Designing a minibinder for a Frankiales DUF4442 protein

The target is a DUF4442 domain-containing protein from Frankiales, and the sequence used here may be just one domain of it.

Target sequence: MDIPAVIHGAGGFVRTLGPRVLSTEPEVLLRLDAGQELHNHVGGPHAAAIFGLGETAAFSLLLRDFGDLVEAGAIPLVKDASIGYSSIATGVLLAQATLTGDADGVRASLAERGRATFPVEVRIRREDDGVETALATYRMALLRT

The starting minibinder, 75 residues long: NNYSFTNSFDYDDDDDDDGGSDEERLILLAGYIRMMMSIAIELAKSGEPKLARGAAEDVRYYYRKYLKILFELNH

Modelled complex:
Amino acid sequence: MDIPAVIHGAGGFVRTLGPRVLSTEPEVLLRLDAGQELHNHVGGPHAAAIFGLGETAAFSLLLRDFGDLVEAGAIPLVKDASIGYSSIATGVLLAQATLTGDADGVRASLAERGRATFPVEVRIRREDDGVETALATYRMALLRT
Amino acid sequence: NNYSFTNSFDYDDDDDDDGGSDEERLILLAGYIRMMMSIAIELAKSGEPKLARGAAEDVRYYYRKYLKILFELNH
Repeated sequence: MDIPAVIHGAGGFVRTLGPRVLSTEPEVLLRLDAGQELHNHVGGPHAAAIFGLGETAAFSLLLRDFGDLVEAGAIPLVKDASIGYSSIATGVLLAQATLTGDADGVRASLAERGRATFPVEVRIRREDDGVETALATYRMALLRT
Repeated sequence: NNYSFTNSFDYDDDDDDDGGSDEERLILLAGYIRMMMSIAIELAKSGEPKLARGAAEDVRYYYRKYLKILFELNH
């Protein structure tokens, strides 16, 4: 699966936000260079755009581990999420997604129950100095069509 | 500042579904649609119309999935 290509075409929010997938191994890493059109008073993205960056990183991890299920028609979404902001997000941002719980049984649960969930943590930092700007959790879900 | 985006139908854990129920899929879809609607509205109010439109496209995409499952339940 070409995860960068799939992320580019995955939906309107991801497309308009414009993050790039830098790697998927050993961990998922994305770079947001949203450019000139994404501003706050200090020249950085709005909080909802930072949430979208984290969500995209979590979707990228979902595709890394379960992309075959999505290709087979499973619908990926977020069941719930939280994000805490710790520093001002300025400049270019890096988002790193990790699997923080047990994803064992995801395939069986999707087959038997028509749905599955698993947890993903996303840490977001400034590229320039490495300062963490946000920490988010996303419970990702897959639904059988 | 901290934000929490929570599905208003989130009473269960993964073990409480009834084994592939179409109703459970509709509940998760409706929750995500509401989450993305809230994000689109927030972005529009904050002067981010391009991002808001992108989130609204996602709302429409997931709403079509919702309707497809709903139609299958009625047939």

The site includes a stretch of target strand from I75 to Y85, helical surfaces bearing F13, L38, F51 and E55, and a region around R115 and L143. The binder meets it with a short strand and two helices joined by loops. All structures here are predicted, and every binding outcome is computed from their interfaces rather than measured.

Each variant is made from the current lead, initially the starting design, and compared with it. Mutations are always in the binder, and target residues are marked as such.

Q: What do F5M, N7F, M36K and E48Q do together?

A: Predicted affinity increases. The binder strand slides by two residues along its partner. F7 takes over the old role of F5, lying against target F51 and pairing with the backbone of target A81, while M5 now pairs with target I83 and Y3 with target Y85. In the first helix, K36 trades methionine's contact with target F13 for a salt bridge to target E55. Loop residue Q48, formerly a marginal contact, hydrogen bonds to the backbone of target E37. Any of these could contribute, and all four mutations pass into the new lead.

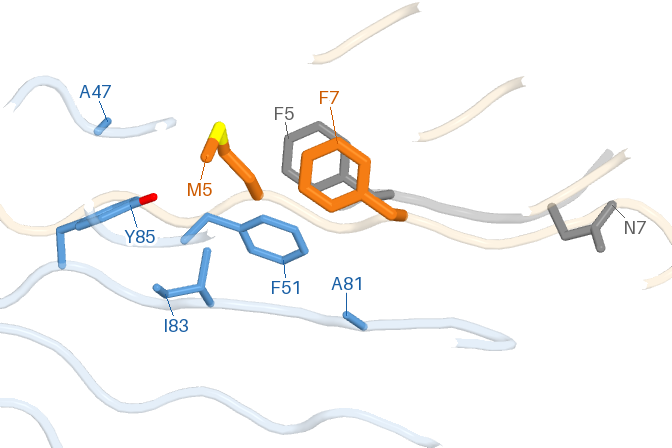
F5M and N7F beside target F51, A81, I83 and Y85, with the old binder laid onto the new pose, old side chains in gray, new ones in orange and target residues in blue. Each close-up shows one of several predicted models, with close polar atoms joined by dashes; some don't hold up in repeat predictions, and the text doesn't count them.

Q: How does the lead respond to N2S, M5F, F7I and Q48H?

A: This set is predicted to weaken binding. The strand keeps its backbone pairing and S2 meets target S86, but H48 loses the hydrogen bond to target E37 while touching target H46. Isoleucine may also cover target F51 less well than an aromatic ring does, although these effects cannot be separated. The lead stays.

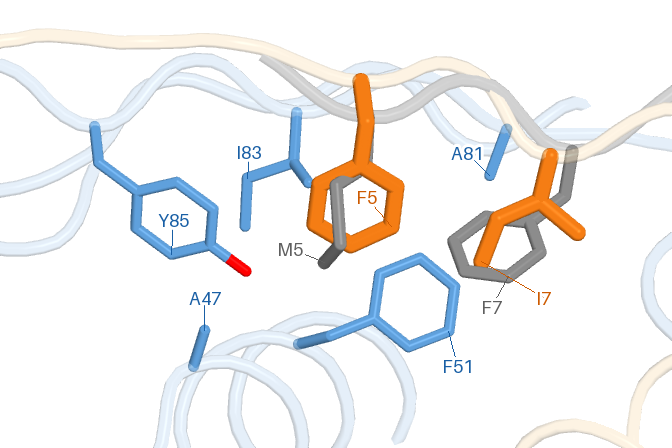
M5F and F7I with target F51, A81, I83 and Y85.

Q: What about F9Y, L29H, G54F and E57Q?

A: Predicted affinity decreases sharply, and the variant cannot be reliably placed on the target. In the lead, L29 sits against target L77 and L143, a greasy patch that probably suits histidine poorly. G54 lies close to the backbone of target F13, where a ring might crowd, and E57Q removes the charge that paired with target R15. These remain guesses, and the variant is dropped.

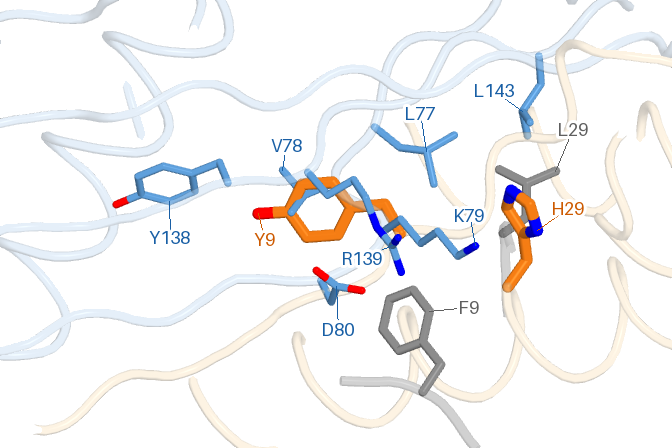
F9Y and L29H, laid onto the earlier design's pose, near target L77, K79 and L143.

Q: What follows from D13F, D14P, L51V and Y62L?

A: Binding is predicted to weaken greatly, so none is kept. F13 in the binder's loop still touches target K79 but cannot form aspartate's salt bridge. In the second helix, L62 gives up tyrosine's contact with target I75 and its hydrogen bond to the backbone of target P76. V51 retains leucine's partners, so the lost polar contacts seem likelier causes, though proline may also constrain the loop.

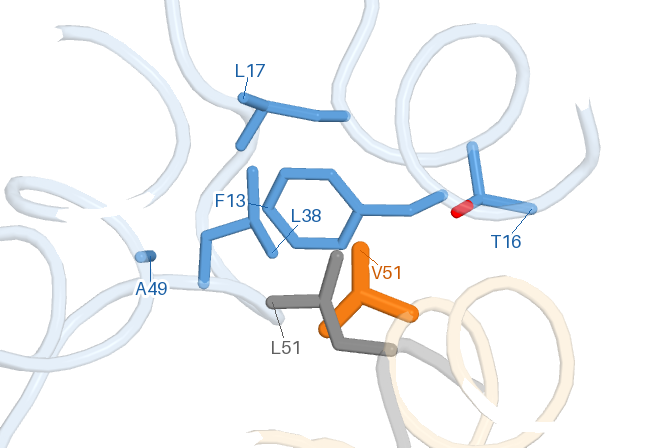
L51V among target F13, T16, L17 and L38.

Q: How do Y3H, I39A, S46A and Q48R fare?

A: They bring a large decrease in predicted affinity, with no dependable model of the complex. In the lead, Y3 rests on target Y85, I39 on target F51, S46 on target H46 and Q48 on target L38. Trimming I39 could leave a hydrophobic gap, but no single mutation can be blamed. The lead is unchanged.

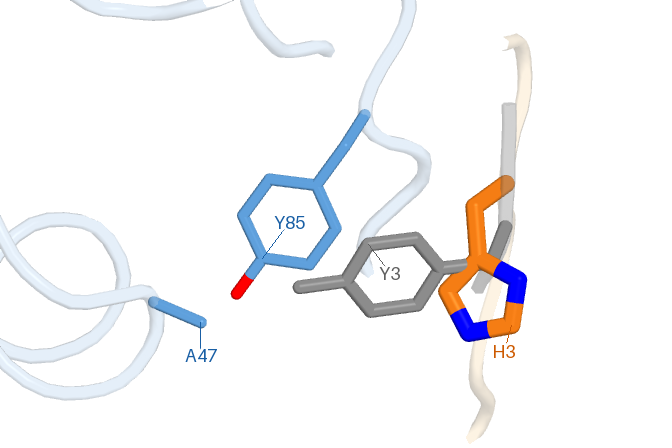
Y3H next to target A47 and Y85.

Q: What does S21D do alone?

A: Predicted affinity stays about level. This loop serine only grazes target R113, whereas aspartate rests against it and forms a salt bridge with target R115. Meanwhile F9 loses touch with target K79. A charge pair on a flexible loop may gain little over contact with water, and the mutation is not adopted.

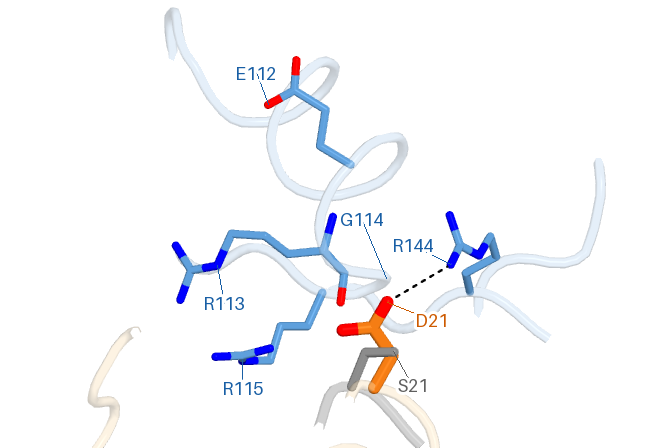
S21D near target R113 and R115.

Q: What is the effect of D13S, L29T, S46D and Y62E?

A: Predicted affinity decreases steeply. S13 gives up the salt bridge to target K79, the smaller T29 hardly reaches target L77 and L143, and E62 loses tyrosine's hold on target I75 and P76. New hydrogen bonds, including one from D46 to target H46, apparently do not compensate. Positions 13 and 62 again change together, so their shares remain unclear. The current lead stands.

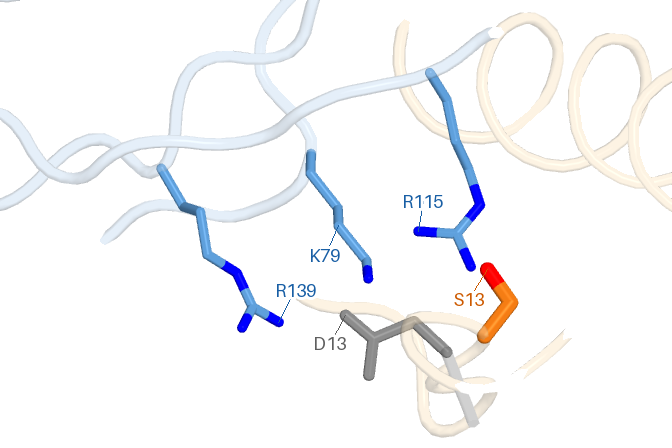
D13S near target K79, R115 and R139.

Q: And K36S alone?

A: It is predicted to weaken binding. Lysine reaches from the first helix to target E55, while the short, neutral serine finds no lasting partner. Because nothing else is mutated, this is direct evidence that the predictions prefer lysine here, probably for its reach and charge. K36 stays.

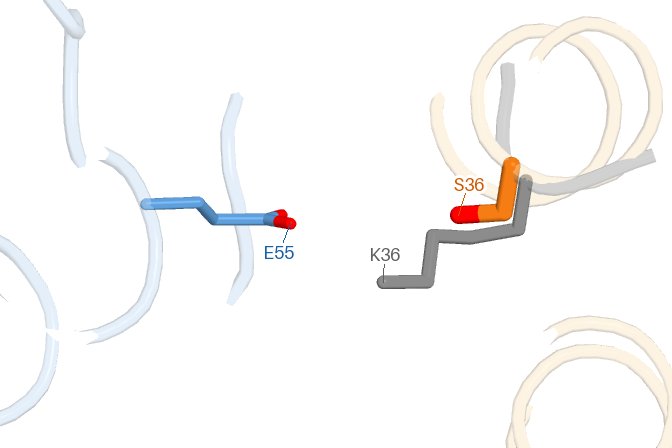
K36S opposite target E55.

Q: What happens with F7Q, E24D, L29I and K36M?

A: Predicted affinity decreases, and the set is discarded. Polar Q7 loses both the contact with target F51 and the backbone pairing with target A81. M36 returns to target F13 at the expense of the salt bridge to target E55. The other changes look milder, since D24 still pairs with target R115 and I29 keeps target L143, though not target L77.

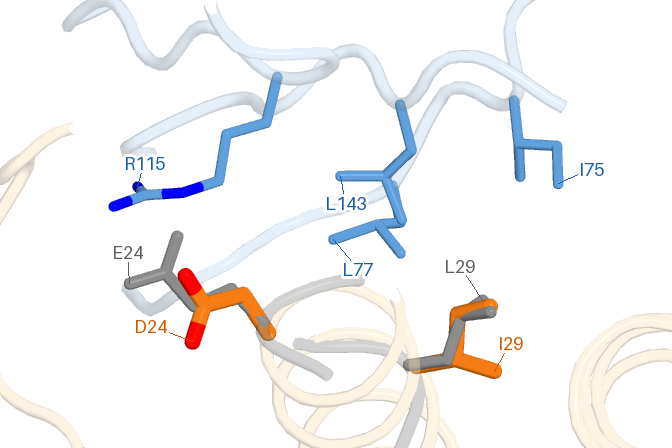
L29I and E24D with target L77, R115 and L143.

Q: Where do D15N, L51F, A55G and K65R take the design?

A: Binding is predicted to weaken. Neutral N15 loses a loop salt bridge to target R113. The binder's F51 keeps leucine's partners and adds target A49, but Q48 comes away from target E37 and L38, perhaps displaced by the ring. Glycine at 55 may also loosen the second helix, while R65 touches target I75 as lysine does. None is carried forward.

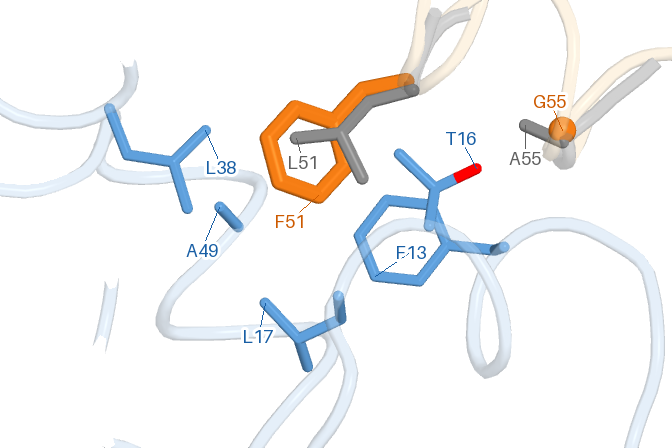
L51F and A55G beside target F13, T16, L17, L38 and A49.

Q: How do Y3L, S4Y, S8N and L51V compare with the current lead?

A: Predicted affinity is essentially unchanged. L3 preserves the pairing with target Y85, as suits a bond made by the backbone. Y4 gains contact with target G84, and N8 remains peripheral. V51 loses target L38 but holds the rest of its patch, suggesting that a smaller hydrophobic residue is tolerated. The lead is retained.

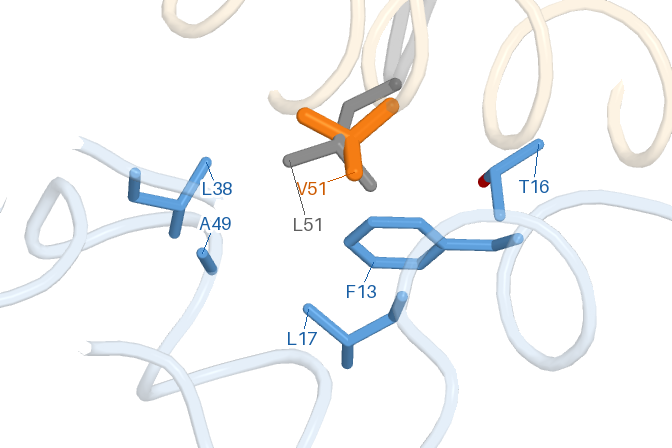
L51V with target F13, T16, L17 and L38.

Q: What does G54V do by itself?

A: It leaves predicted binding about where it was. Valine lies against target G12, F13 and T16, but glycine's backbone hydrogen bond to target F13 disappears, as does the salt bridge from K36 to target E55. Gains and losses may cancel, and G54 stays.

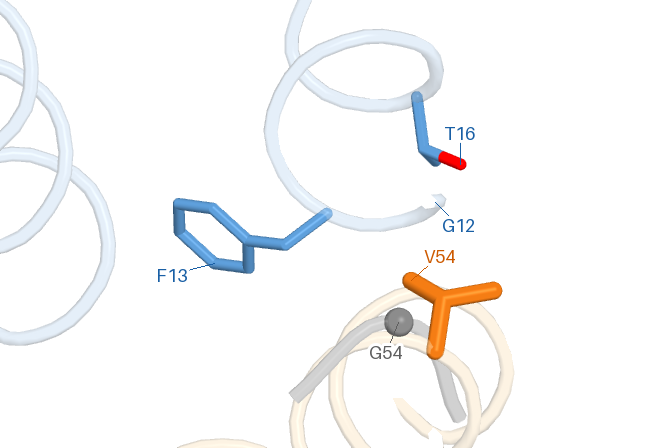
G54V beside target G12, F13 and T16.

Q: What comes of E24N, S46A, Q48L and D58V?

A: There is little change in predicted affinity. N24 loses its salt bridge to target R115, and L48 its hydrogen bond to target E37. However, L48 rests on target L38 and H46, A46 still meets target H46, and V58 reaches target H8. Added nonpolar contact may offset the missing polar bonds. The variant is set aside.

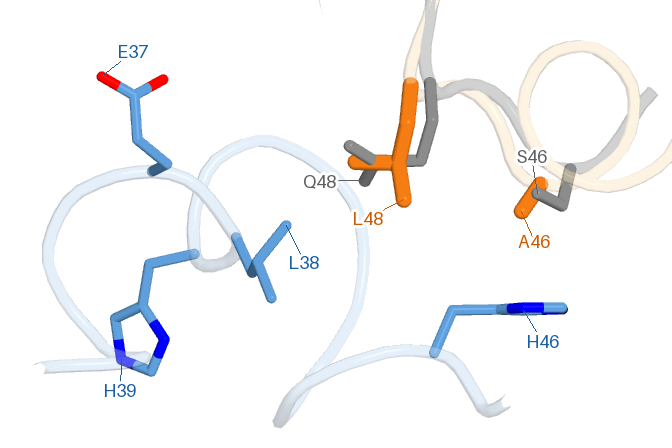
Q48L and S46A near target E37, L38, H39 and H46.

Q: How does N2S fare on its own?

A: Predicted affinity holds steady. At this end of the chain, either residue only brushes target Y85 and S86. This suggests that the earlier variant containing N2S owed its decline to the accompanying mutations. N2 remains.

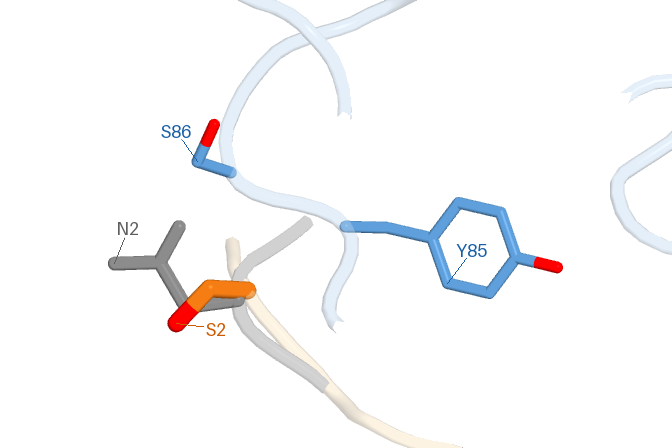
N2S next to target Y85 and S86.

Q: What about D15S, L51Q, E57D and D58Y?

A: Together they are predicted to weaken binding severely, and no trustworthy arrangement of the complex emerges. L51Q puts a polar amide where leucine meets target F13, L17 and L38, a plausible mismatch. D15S removes the charge facing target R113, E57D shortens the side chain reaching target R15, and D58Y adds bulk near target G12. The cause stays open, and all four are dropped.

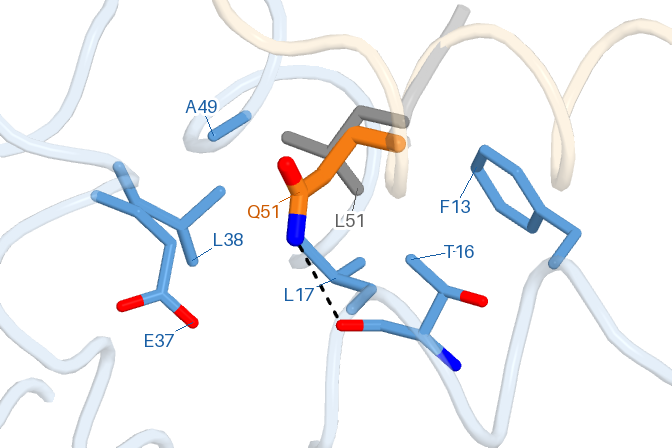
L51Q among target F13, T16, L17 and L38.

Q: What does S46T change?

A: Predicted affinity is much the same. From the first helix, threonine keeps serine's contact with target H46 and adds a hydrogen bond to it. Nearby Q48 loses its bond to target E37, so one polar contact may simply replace another. The current lead keeps serine.

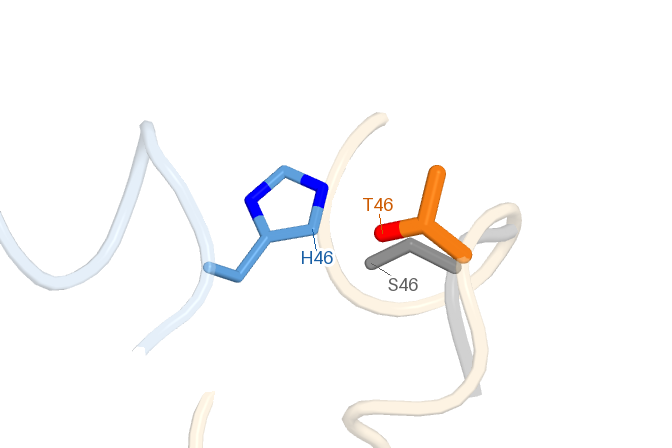
S46T beside target H46.

Q: What is the effect of A55I?

A: This mutation is predicted to strengthen binding. Alanine in the second helix scarcely reaches target F13, whereas isoleucine settles against the ring, probably filling spare hydrophobic space. Around it, D58 gains a hydrogen bond to the backbone of target F13, and L43 shifts from that residue to target H46. A55I joins the lead.

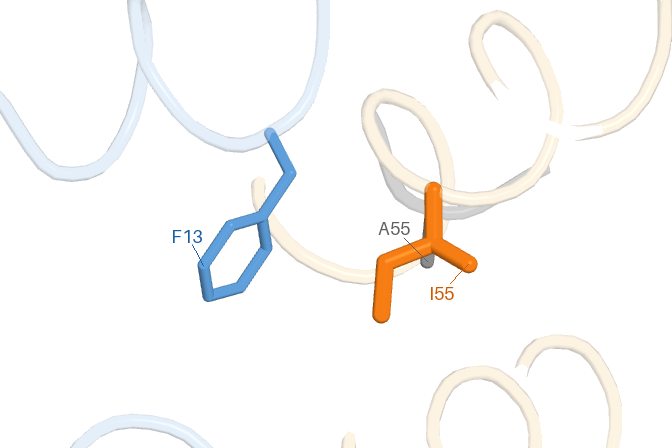
A55I beside target F13.

The best design overall carries F5M, N7F, M36K, E48Q and A55I. Its interface is modelled with confidence, and its predicted affinity is far above that of the starting design.

Final sequence: NNYSMTFSFDYDDDDDDDGGSDEERLILLAGYIRMKMSIAIELAKSGQPKLARGIAEDVRYYYRKYLKILFELNH

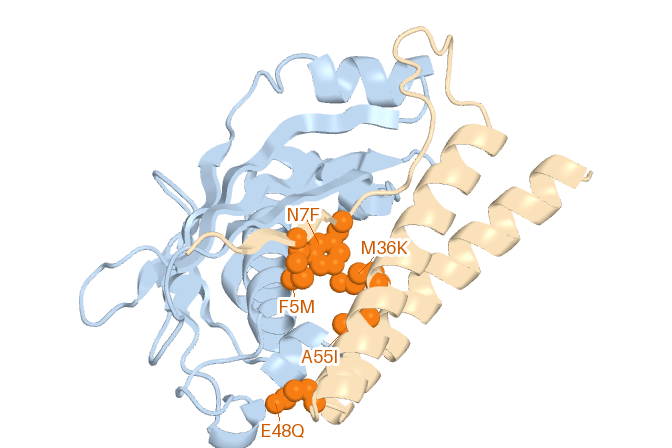
The whole final complex, with the target in pale blue, the binder in pale orange and the side chains that differ from the start as orange spheres.

Against this target, the predictions favor a binder strand whose positions 3, 5 and 7 pair with target Y85, I83 and A81, with phenylalanine at 7 covering target F51. The clearest side-chain preferences, each tested alone, are lysine over serine at 36, facing target E55, and isoleucine over alanine at 55, against target F13.

Evidence from grouped mutations is less certain. It points to hydrophobic residues at 29 for target L77 and L143, at 39 for target F51, and at 51 for the patch around target F13 and L17. It also supports tyrosine at 62 for target I75 and P76, and acidic loop residues at 13 and 15 near target K79 and R113. Positions 2, 21 and 46 accept the single substitutions tried, and extra polar bonds at the latter two bring no predicted gain. The predictions favor leaving the hydrophobic contacts free of polar substitutions, and avoiding very small side chains at 36, 39 and 55.